# Designing a minibinder against a cyanobacterial FHA domain-containing protein

An exposed beta strand poses an awkward chemical problem: its backbone groups are already satisfied by water, so a binder must replace those hydrogen bonds while accommodating the surrounding side chains. On this target, an FHA domain-containing protein from Cyanobacteriota, the site mixed charged, polar and aromatic strand residues with loops bearing proline and leucine.

Target sequence: MLVELRDAGSGTLLNRVQLDDPPHPGSWLELDGICYLIMQRQHRYSLKGGAYQLSAVALVVKPQSRPVDAKYWRHGWVIGDPTCRFNALSPLLRCVVWPDGPCGECSHFEAR

Starting minibinder, 63 residues: GPPPAEVIFTISESDYLAGGKPRATIATEGNAPLVEEYEDPPELTPERMEEALRRFLERLRRR

Backbone model:
Amino acid sequence: MLVELRDAGSGTLLNRVQLDDPPHPGSWLELDGICYLIMQRQHRYSLKGGAYQLSAVALVVKPQSRPVDAKYWRHGWVIGDPTCRFNALSPLLRCVVWPDGPCGECSHFEAR
Amino acid sequence: GPPPAEVIFTISESDYLAGGKPRATIATEGNAPLVEEYEDPPELTPERMEEALRRFLERLRRR
């Protein structure tokens, strides 16, 4: 499908790209050597001739590399160790205790 | 009233958090947004989105 890429901070249209299976928000997308975190996915339907038609699909993104210890767990991305009580269970933040990691060297670990 | 000219489904990174329930926000001009929660992550397939659109429009007709 044709997908608009828009910058999360500015709203600027960055690109229009053909994607067969755009990833869900909270995932990363690499295009032309640039890695993006997907903040939102938007489907716009417009009323035309008495029926709604899908008129645009947009990904609201920010340029951001995937952390080396990011992993898919359950139905979303997390950073580091999802068994740690303090893990945020979020692609945006490891935790508030030791946000830079790595979790394997963390002295604050507690089981969830 | 008249049907809205546009309907926008917004799914955010916070709707796919591993520790939470999946959600989607459906918005149109002049109406409060609708937030739907799901037991499983929402599939972003055309069929699933069309089903959600039908449910949203039916709610607007009841006003």

The binder's first strand paired with the target backbone from Met39 to Tyr45, while its helix lay against target His43, Tyr45 and Tyr52. Each step mutated the parent, meaning the best design so far. All structures and binding changes here came from computation, not experiment.

## 1. A5G/E6I/L44I

Binder Ala5 made a backbone hydrogen bond with target Leu47, Glu6 formed a salt bridge with Arg44, and Leu44 touched His24 and Arg41. The variant's predicted affinity came out behind the parent's. Ile6 still touched target Arg44 but could not pair with its charge, a plausible cost, although Gly5 also added flexibility. Ile44 gained contact with target His43.

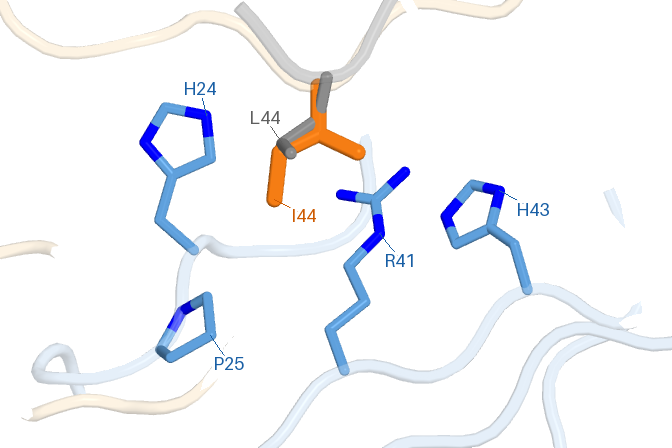
L44I beside target His24, Pro25, Arg41 and His43, with the old side chain gray, the new one orange and target residues blue. Only one of the repeated predictions is pictured each time, with dashes for its possible hydrogen bonds; the discussion ignores those that don't recur across predictions.

## 2. E13D/L57F

Binder Glu13 touched target Pro25, Met39 and Leu92, and Leu57 rested on Tyr52. In the model, this variant seemed to bind less strongly than the parent. Phe57 kept its partner, but the shorter Asp13 lost target Leu92 and Met39, including a backbone bond to the latter, perhaps loosening the strand's end.

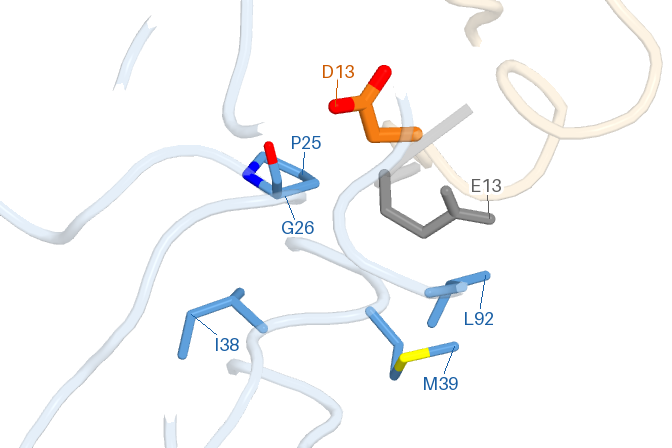
E13D near target Pro25, Gly26, Met39 and Leu92.

## 3. E6K/T10A

Binder Glu6 paired with target Arg44, while Thr10 lay against Gln40 and Gln42. The model suggested that E6K/T10A hindered recognition. Lys6 left target Arg44, and Ala10 kept only Gln40. Both replacements of Glu6 had now removed the salt bridge, pointing toward an acid here, though neither was tested alone.

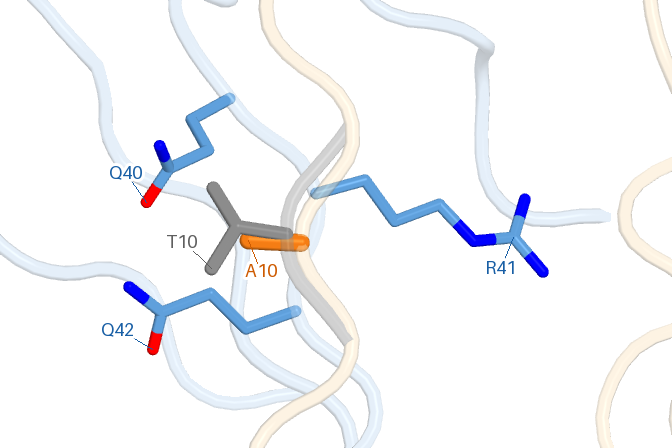
T10A beside target Gln40, Arg41 and Gln42.

## 4. F9Y/S12T/E50K

Binder Phe9 paired with the backbone of target His43, Ser12 grazed the Gln40 region, and Glu50 brushed Tyr45. My read of the prediction was a probable loss in affinity. Tyr9 and Thr12 added packing on target His43 and Gln40, but binder Tyr16 lost target His24 and Pro25. Disturbing that binder loop may have outweighed the gains.

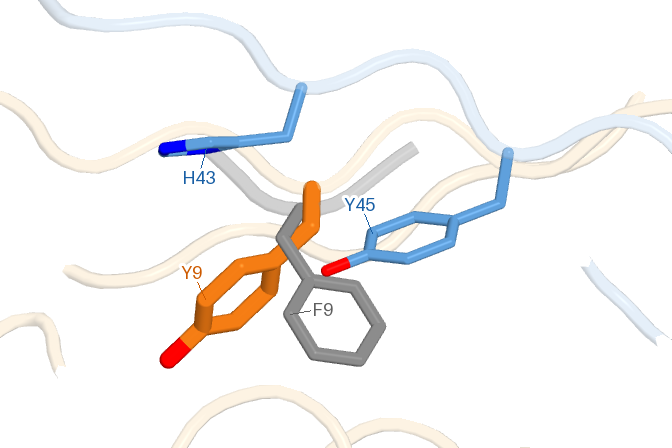
F9Y alongside target His43 and Tyr45.

## 5. I11Y/E13P/P42R

Binder Ile11 and Glu13 both touched target Pro25 and made backbone bonds with Arg41 and Met39, respectively; binder Pro42 had no stable partner. Computed affinity came out ahead of the parent's, and all three mutations were carried forward.

In a shifted pose, Tyr11 kept its backbone pairing and added hydrogen bonds to target His24 and Arg41, while Arg42 reached target Trp73. Pro13, lacking an amide hydrogen, gave up the bond to target Met39. Tyrosine's combination of ring and hydroxyl plausibly suited this partly polar patch, but its contribution was not isolated.

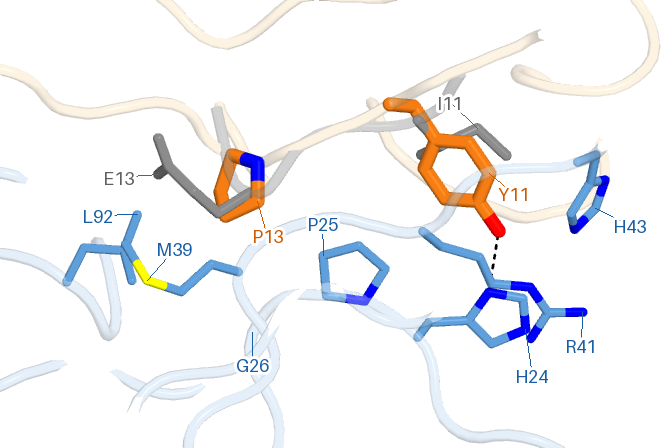
I11Y and E13P among target His24, Pro25, Met39, Arg41 and Leu92.

## 6. A5R/Y16W/L53I

Binder Ala5 bonded to the backbone of target Leu47, Leu53 touched target Tyr45, and Tyr16 now lacked a steady contact. The modelled variant appeared to bind less tightly than the parent. Trp16 found target Ala88 and Val96, but binder Val7 and Ile8 lost packing on target Tyr45 and Arg44, possibly a poor exchange.

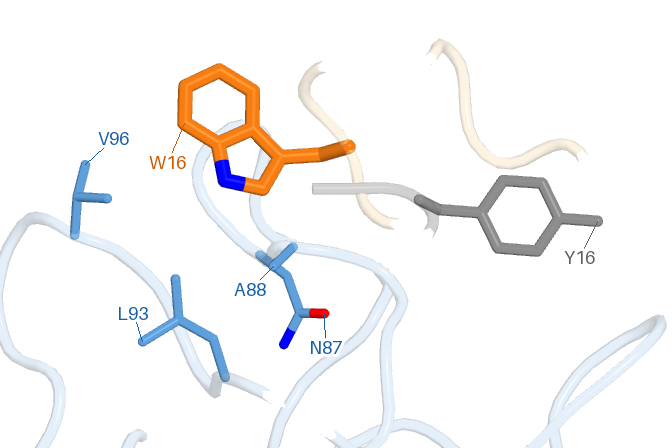
Y16W near target Ala88 and Val96, with the old binder overlaid on the new pose.

## 7. V7N/F9W/Y11F

Binder Val7, Phe9 and Tyr11 paired through their backbones with target Tyr45, His43 and Arg41. Modelling suggested that these mutations severely hindered recognition. No reliable binding arrangement emerged, so contacts could not explain why. Polarity at 7, bulk at 9 and the missing hydroxyl at 11 were all candidates.

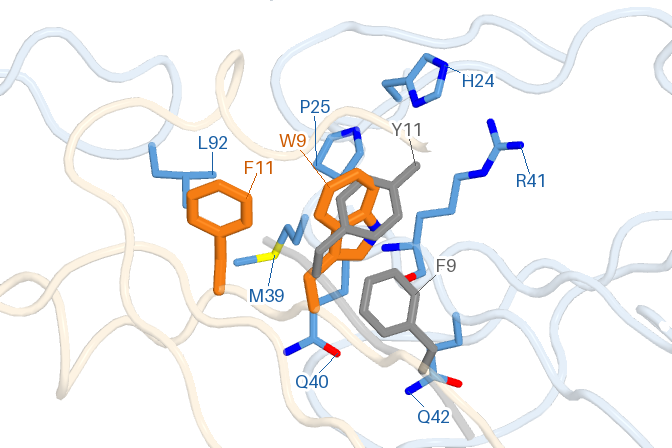
Y11F and F9W, laid onto the earlier pose, near target His24, Pro25 and Arg41.

## 8. L17Y/A32P/M49F

Binder Leu17, Ala32 and Met49 had no persistent target contacts in this parent. I read the prediction as a likely drop in affinity. Tyr17 reached target Val96 and Phe49 met His43 and Tyr45, but binder Val7, Ser12 and Pro41 each lost packing. The new rings may have been accommodated at the expense of the existing fit.

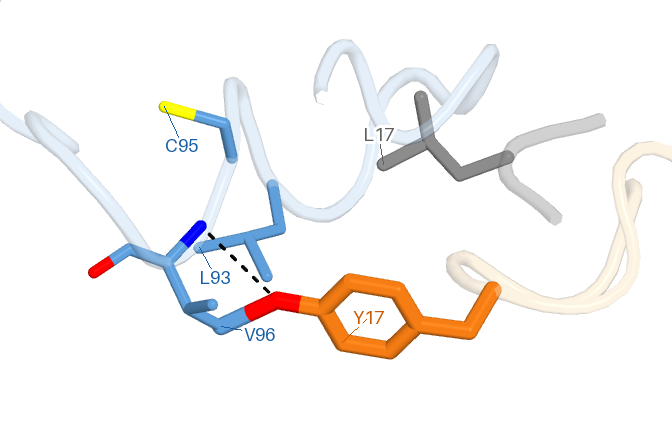
L17Y near target Leu93, Cys95 and Val96, with the old binder overlaid on the new pose.

## 9. S12L/P13F/L57F

Binder Ser12 touched target Gln40, Pro13 sat against Pro25 and Leu92, and Leu57 met Tyr52. Predicted affinity fell far behind the parent's. The variant could not be placed with confidence, so crowding by three larger side chains remained only a guess.

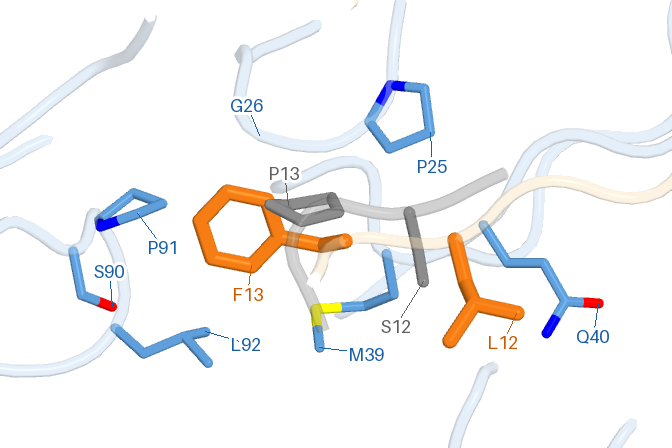
P13F and S12L with target Pro25, Met39, Gln40 and Leu92.

## 10. S14V/R42E

Binder Ser14 skimmed target Leu92, and Arg42 lay on Trp73. The variant seemed, by calculation, to bind more weakly than the parent. Glu42 touched target His75 instead, and binder Pro13 lost target Leu92. Arginine can interact favorably with an aromatic face, which the charge reversal may have sacrificed.

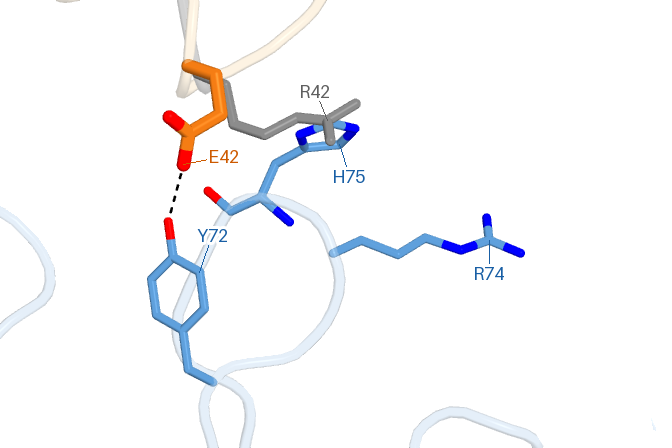
R42E near target Tyr72, Arg74 and His75, with the old binder overlaid on the new pose.

## 11. A5R/T10S/P41Y

Binder Ala5 bonded to target Leu47, Thr10 touched Gln40 and Gln42, and Pro41 touched Ser90. The model indicated enhanced recognition, making this variant the new parent.

Arg5 preserved the backbone bond, and Ser10 retained target Gln40. Tyr41 and binder Tyr11 now both packed against target His24, while binder Met49 regained target His43. Aromatic packing around target His24 was an attractive explanation, though the three mutations shared the credit.

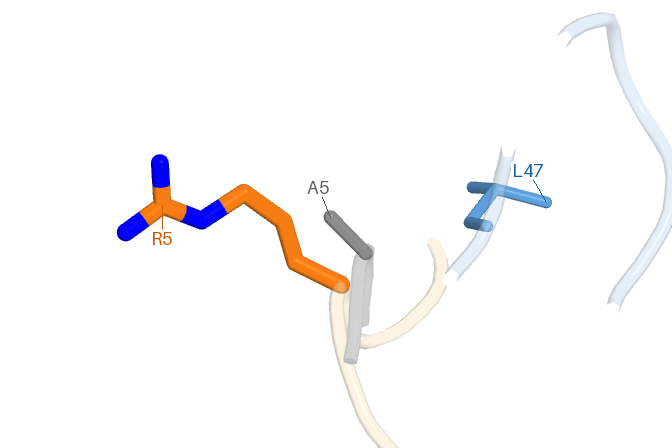
A5R beside target Leu47.

## 12. F9L/P13Y

Binder Phe9 paired with target His43, and Pro13 touched Pro25 and Leu92. My reading of the model was a probable large loss in affinity. Yet Leu9 kept its backbone bond, and Tyr13 contacted target Pro25, Gly26, Ser90 and Pro91 and hydrogen-bonded to Leu89. Apart from losing target Leu92, the contacts offered little explanation.

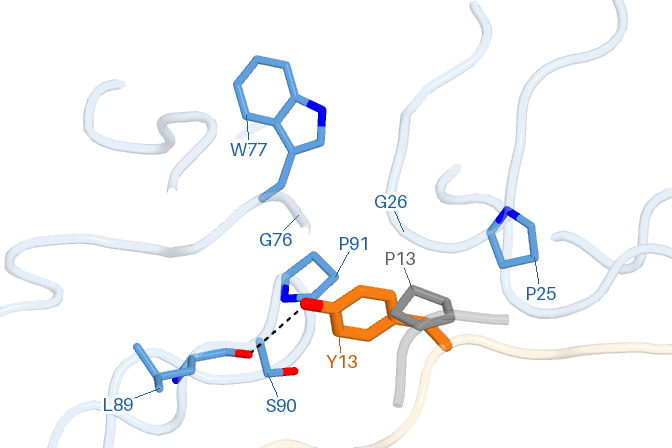
P13Y among target Pro25, Gly26, Leu89, Ser90 and Pro91.

## 13. I8T/F9Y/L53V

Binder Ile8 only brushed target Gln42 through Arg44, Phe9 paired with His43, and Leu53 touched Tyr45. Predicted affinity came out about even with that of the parent, which was retained. Thr8 packed against target Arg44, and the other two kept their partners. Preserved pairing probably helped make these changes tolerable.

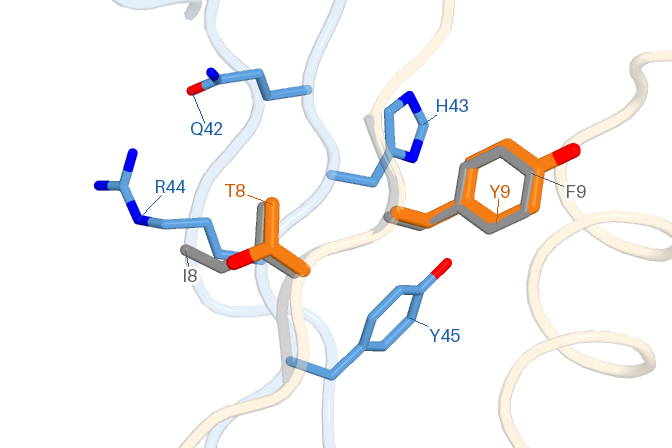
F9Y and I8T along target Gln42, His43, Arg44 and Tyr45.

## 14. S10I/Y11T/P13L

Binder Ser10 touched target Gln40, Tyr11 hydrogen-bonded to His24 and Arg41, and Pro13 met Pro25 and Leu92. This variant appeared in the prediction to bind far less strongly than the parent. Leu13 restored backbone pairing with target Met39, but Thr11 lost both side-chain hydrogen bonds. Threonine's hydroxyl presumably lacked tyrosine's reach, and as in step 7, removing Tyr11 accompanied a steep decline.

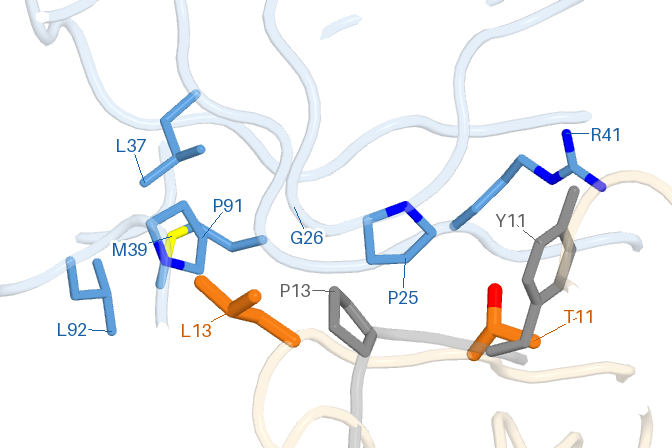
P13L and Y11T near target Pro25, Met39, Arg41 and Leu92.

## 15. Y16W/L17Y

Binder Tyr16 touched target Ala88, while Leu17 had no consistent partner. The model suggested that Y16W/L17Y improved recognition, and both mutations were kept.

Trp16 packed against target Gly26, Met39, Pro91 and Leu92, with a backbone bond to Ser90, and Tyr17 covered Ser90, Leu92 and Leu93. Binder Gly19 gained backbone pairing with target Leu89, while binder Pro13 relinquished its packing. The rings probably buried this largely nonpolar patch together. Each had appeared in a losing variant (steps 6 and 8), so the benefit may have depended on their pairing, the newer parent or shedding their earlier companions.

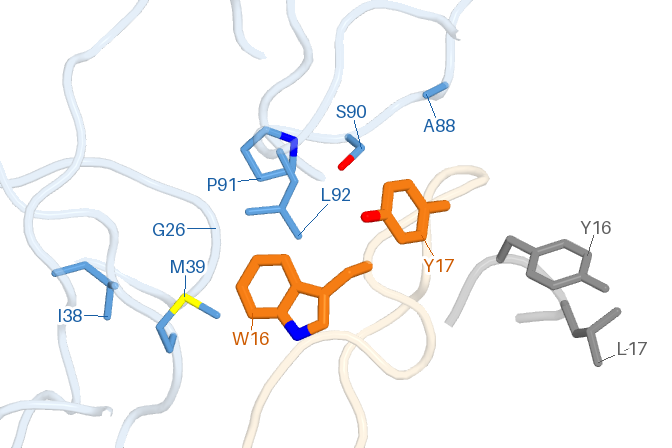
Y16W and L17Y near target Gly26, Met39, Ser90, Pro91 and Leu92, with the old binder overlaid on the new pose.

## 16. S10A/E50Y/L57K

Binder Ser10 touched target Gln40, Glu50 grazed Tyr45, and Leu57 leaned on Tyr52. I took the prediction to mean a probable steep loss in affinity. Tyr50 reached target Tyr52, but Lys57 disengaged, and binder Trp16 lost target Gly26, Met39 and its bond to Ser90. Replacing a hydrophobic helix contact with a charge may have unsettled the wider interface.

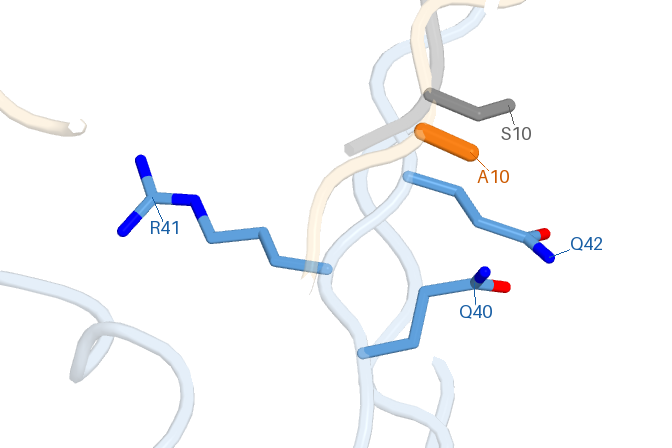
S10A beside target Gln40, Arg41 and Gln42.

## 17. P4Y/L53M

Binder Pro4 hydrogen-bonded through its backbone to target Tyr52, and Leu53 touched Tyr45. Computed affinity came out roughly level, so the parent stayed. Tyr4 kept the bond, which likely needed no particular side chain. Met53 added contact with target Tyr52 without evident benefit.

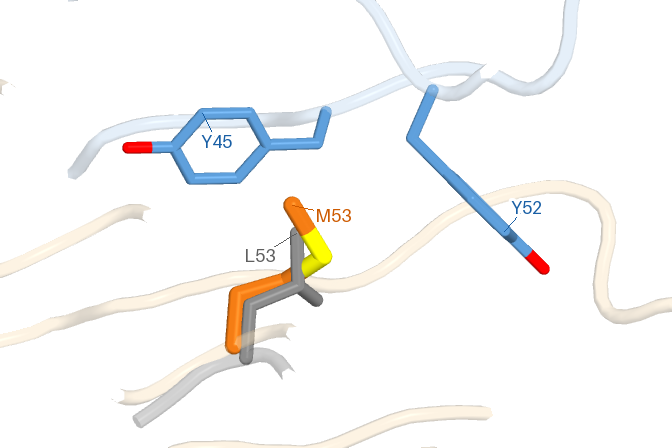
L53M beside target Tyr45 and Tyr52.

## 18. F9L/A18P/E50D

Binder Phe9 and Ala18 made backbone bonds with target His43 and Ala88, while Glu50 lightly touched Tyr45. The modelled variant seemed to bind less strongly than the parent. The pose shifted, Pro18 traded its backbone bond for contact with target Val96, and binder Trp16 lost target Gly26 and Ser90. Proline may have distorted the loop, although F9L had also accompanied the decline in step 12.

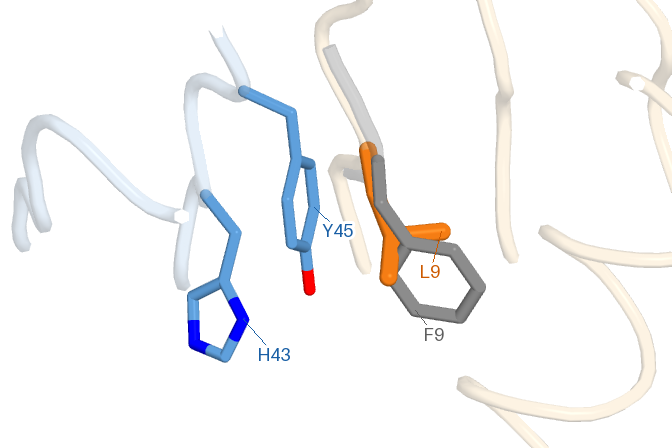
F9L alongside target His43 and Tyr45.

## 19. V7Y/Y41H

Binder Val7 paired with target Tyr45 and touched Tyr52; Tyr41 contacted target His24, Pro25 and His75. The model pointed to poorer recognition than with the parent. Tyr7 preserved valine's contacts, but His41 kept only target His24, on which binder Tyr11 no longer packed. The smaller ring perhaps supported that cluster less well.

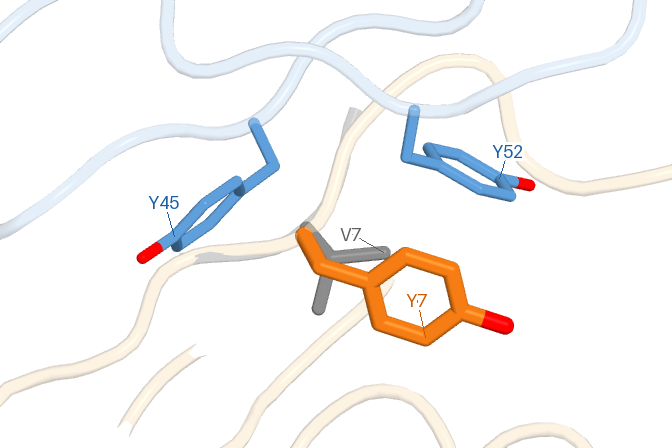
V7Y beside target Tyr45 and Tyr52.

## What the predictions favored

The best design came from step 15 and carried A5R/T10S/I11Y/E13P/Y16W/L17Y/P41Y/P42R. It was predicted to bind far better than the start, with a confidently modelled interface.

Final sequence: GPPPREVIFSYSPSDWYAGGKPRATIATEGNAPLVEEYEDYRELTPERMEEALRRFLERLRRR

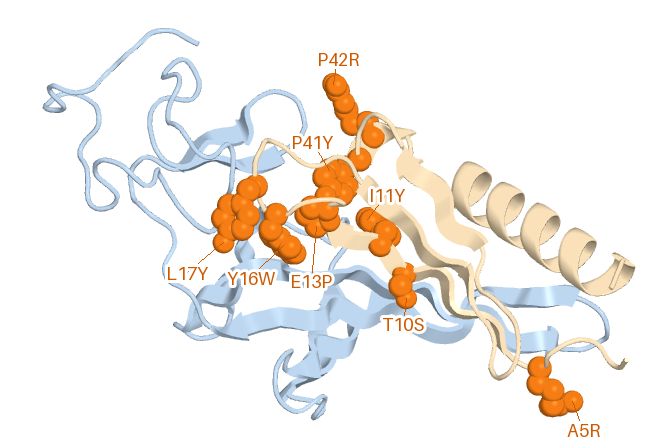
The final complex, with the target pale blue, the binder pale orange and side chains that differ from the start as orange spheres.

The predictions favored backbone pairing from binder positions 5, 7, 9 and 11 to target Leu47, Tyr45, His43 and Arg41. Along that stretch, they preferred an acid at 6 for target Arg44, valine at 7, phenylalanine or possibly tyrosine at 9, and tyrosine at 11 to reach target His24 and Arg41. Around it, they favored binder Trp16 and Tyr17 together over the target's Leu92 loop, Tyr41 beside target His24, and hydrophobic helix residues at 49, 53 and 57 against target His43, Tyr45 and Tyr52.

Because mutations came in groups, the warnings were tentative. The predictions argued against removing binder Glu6 or Tyr11, placing bulky hydrophobic residues at 13, or introducing proline at 18 or lysine at 57. They generally favored new contacts that left the central strand pairing and the Tyr11 hydrogen bonds intact.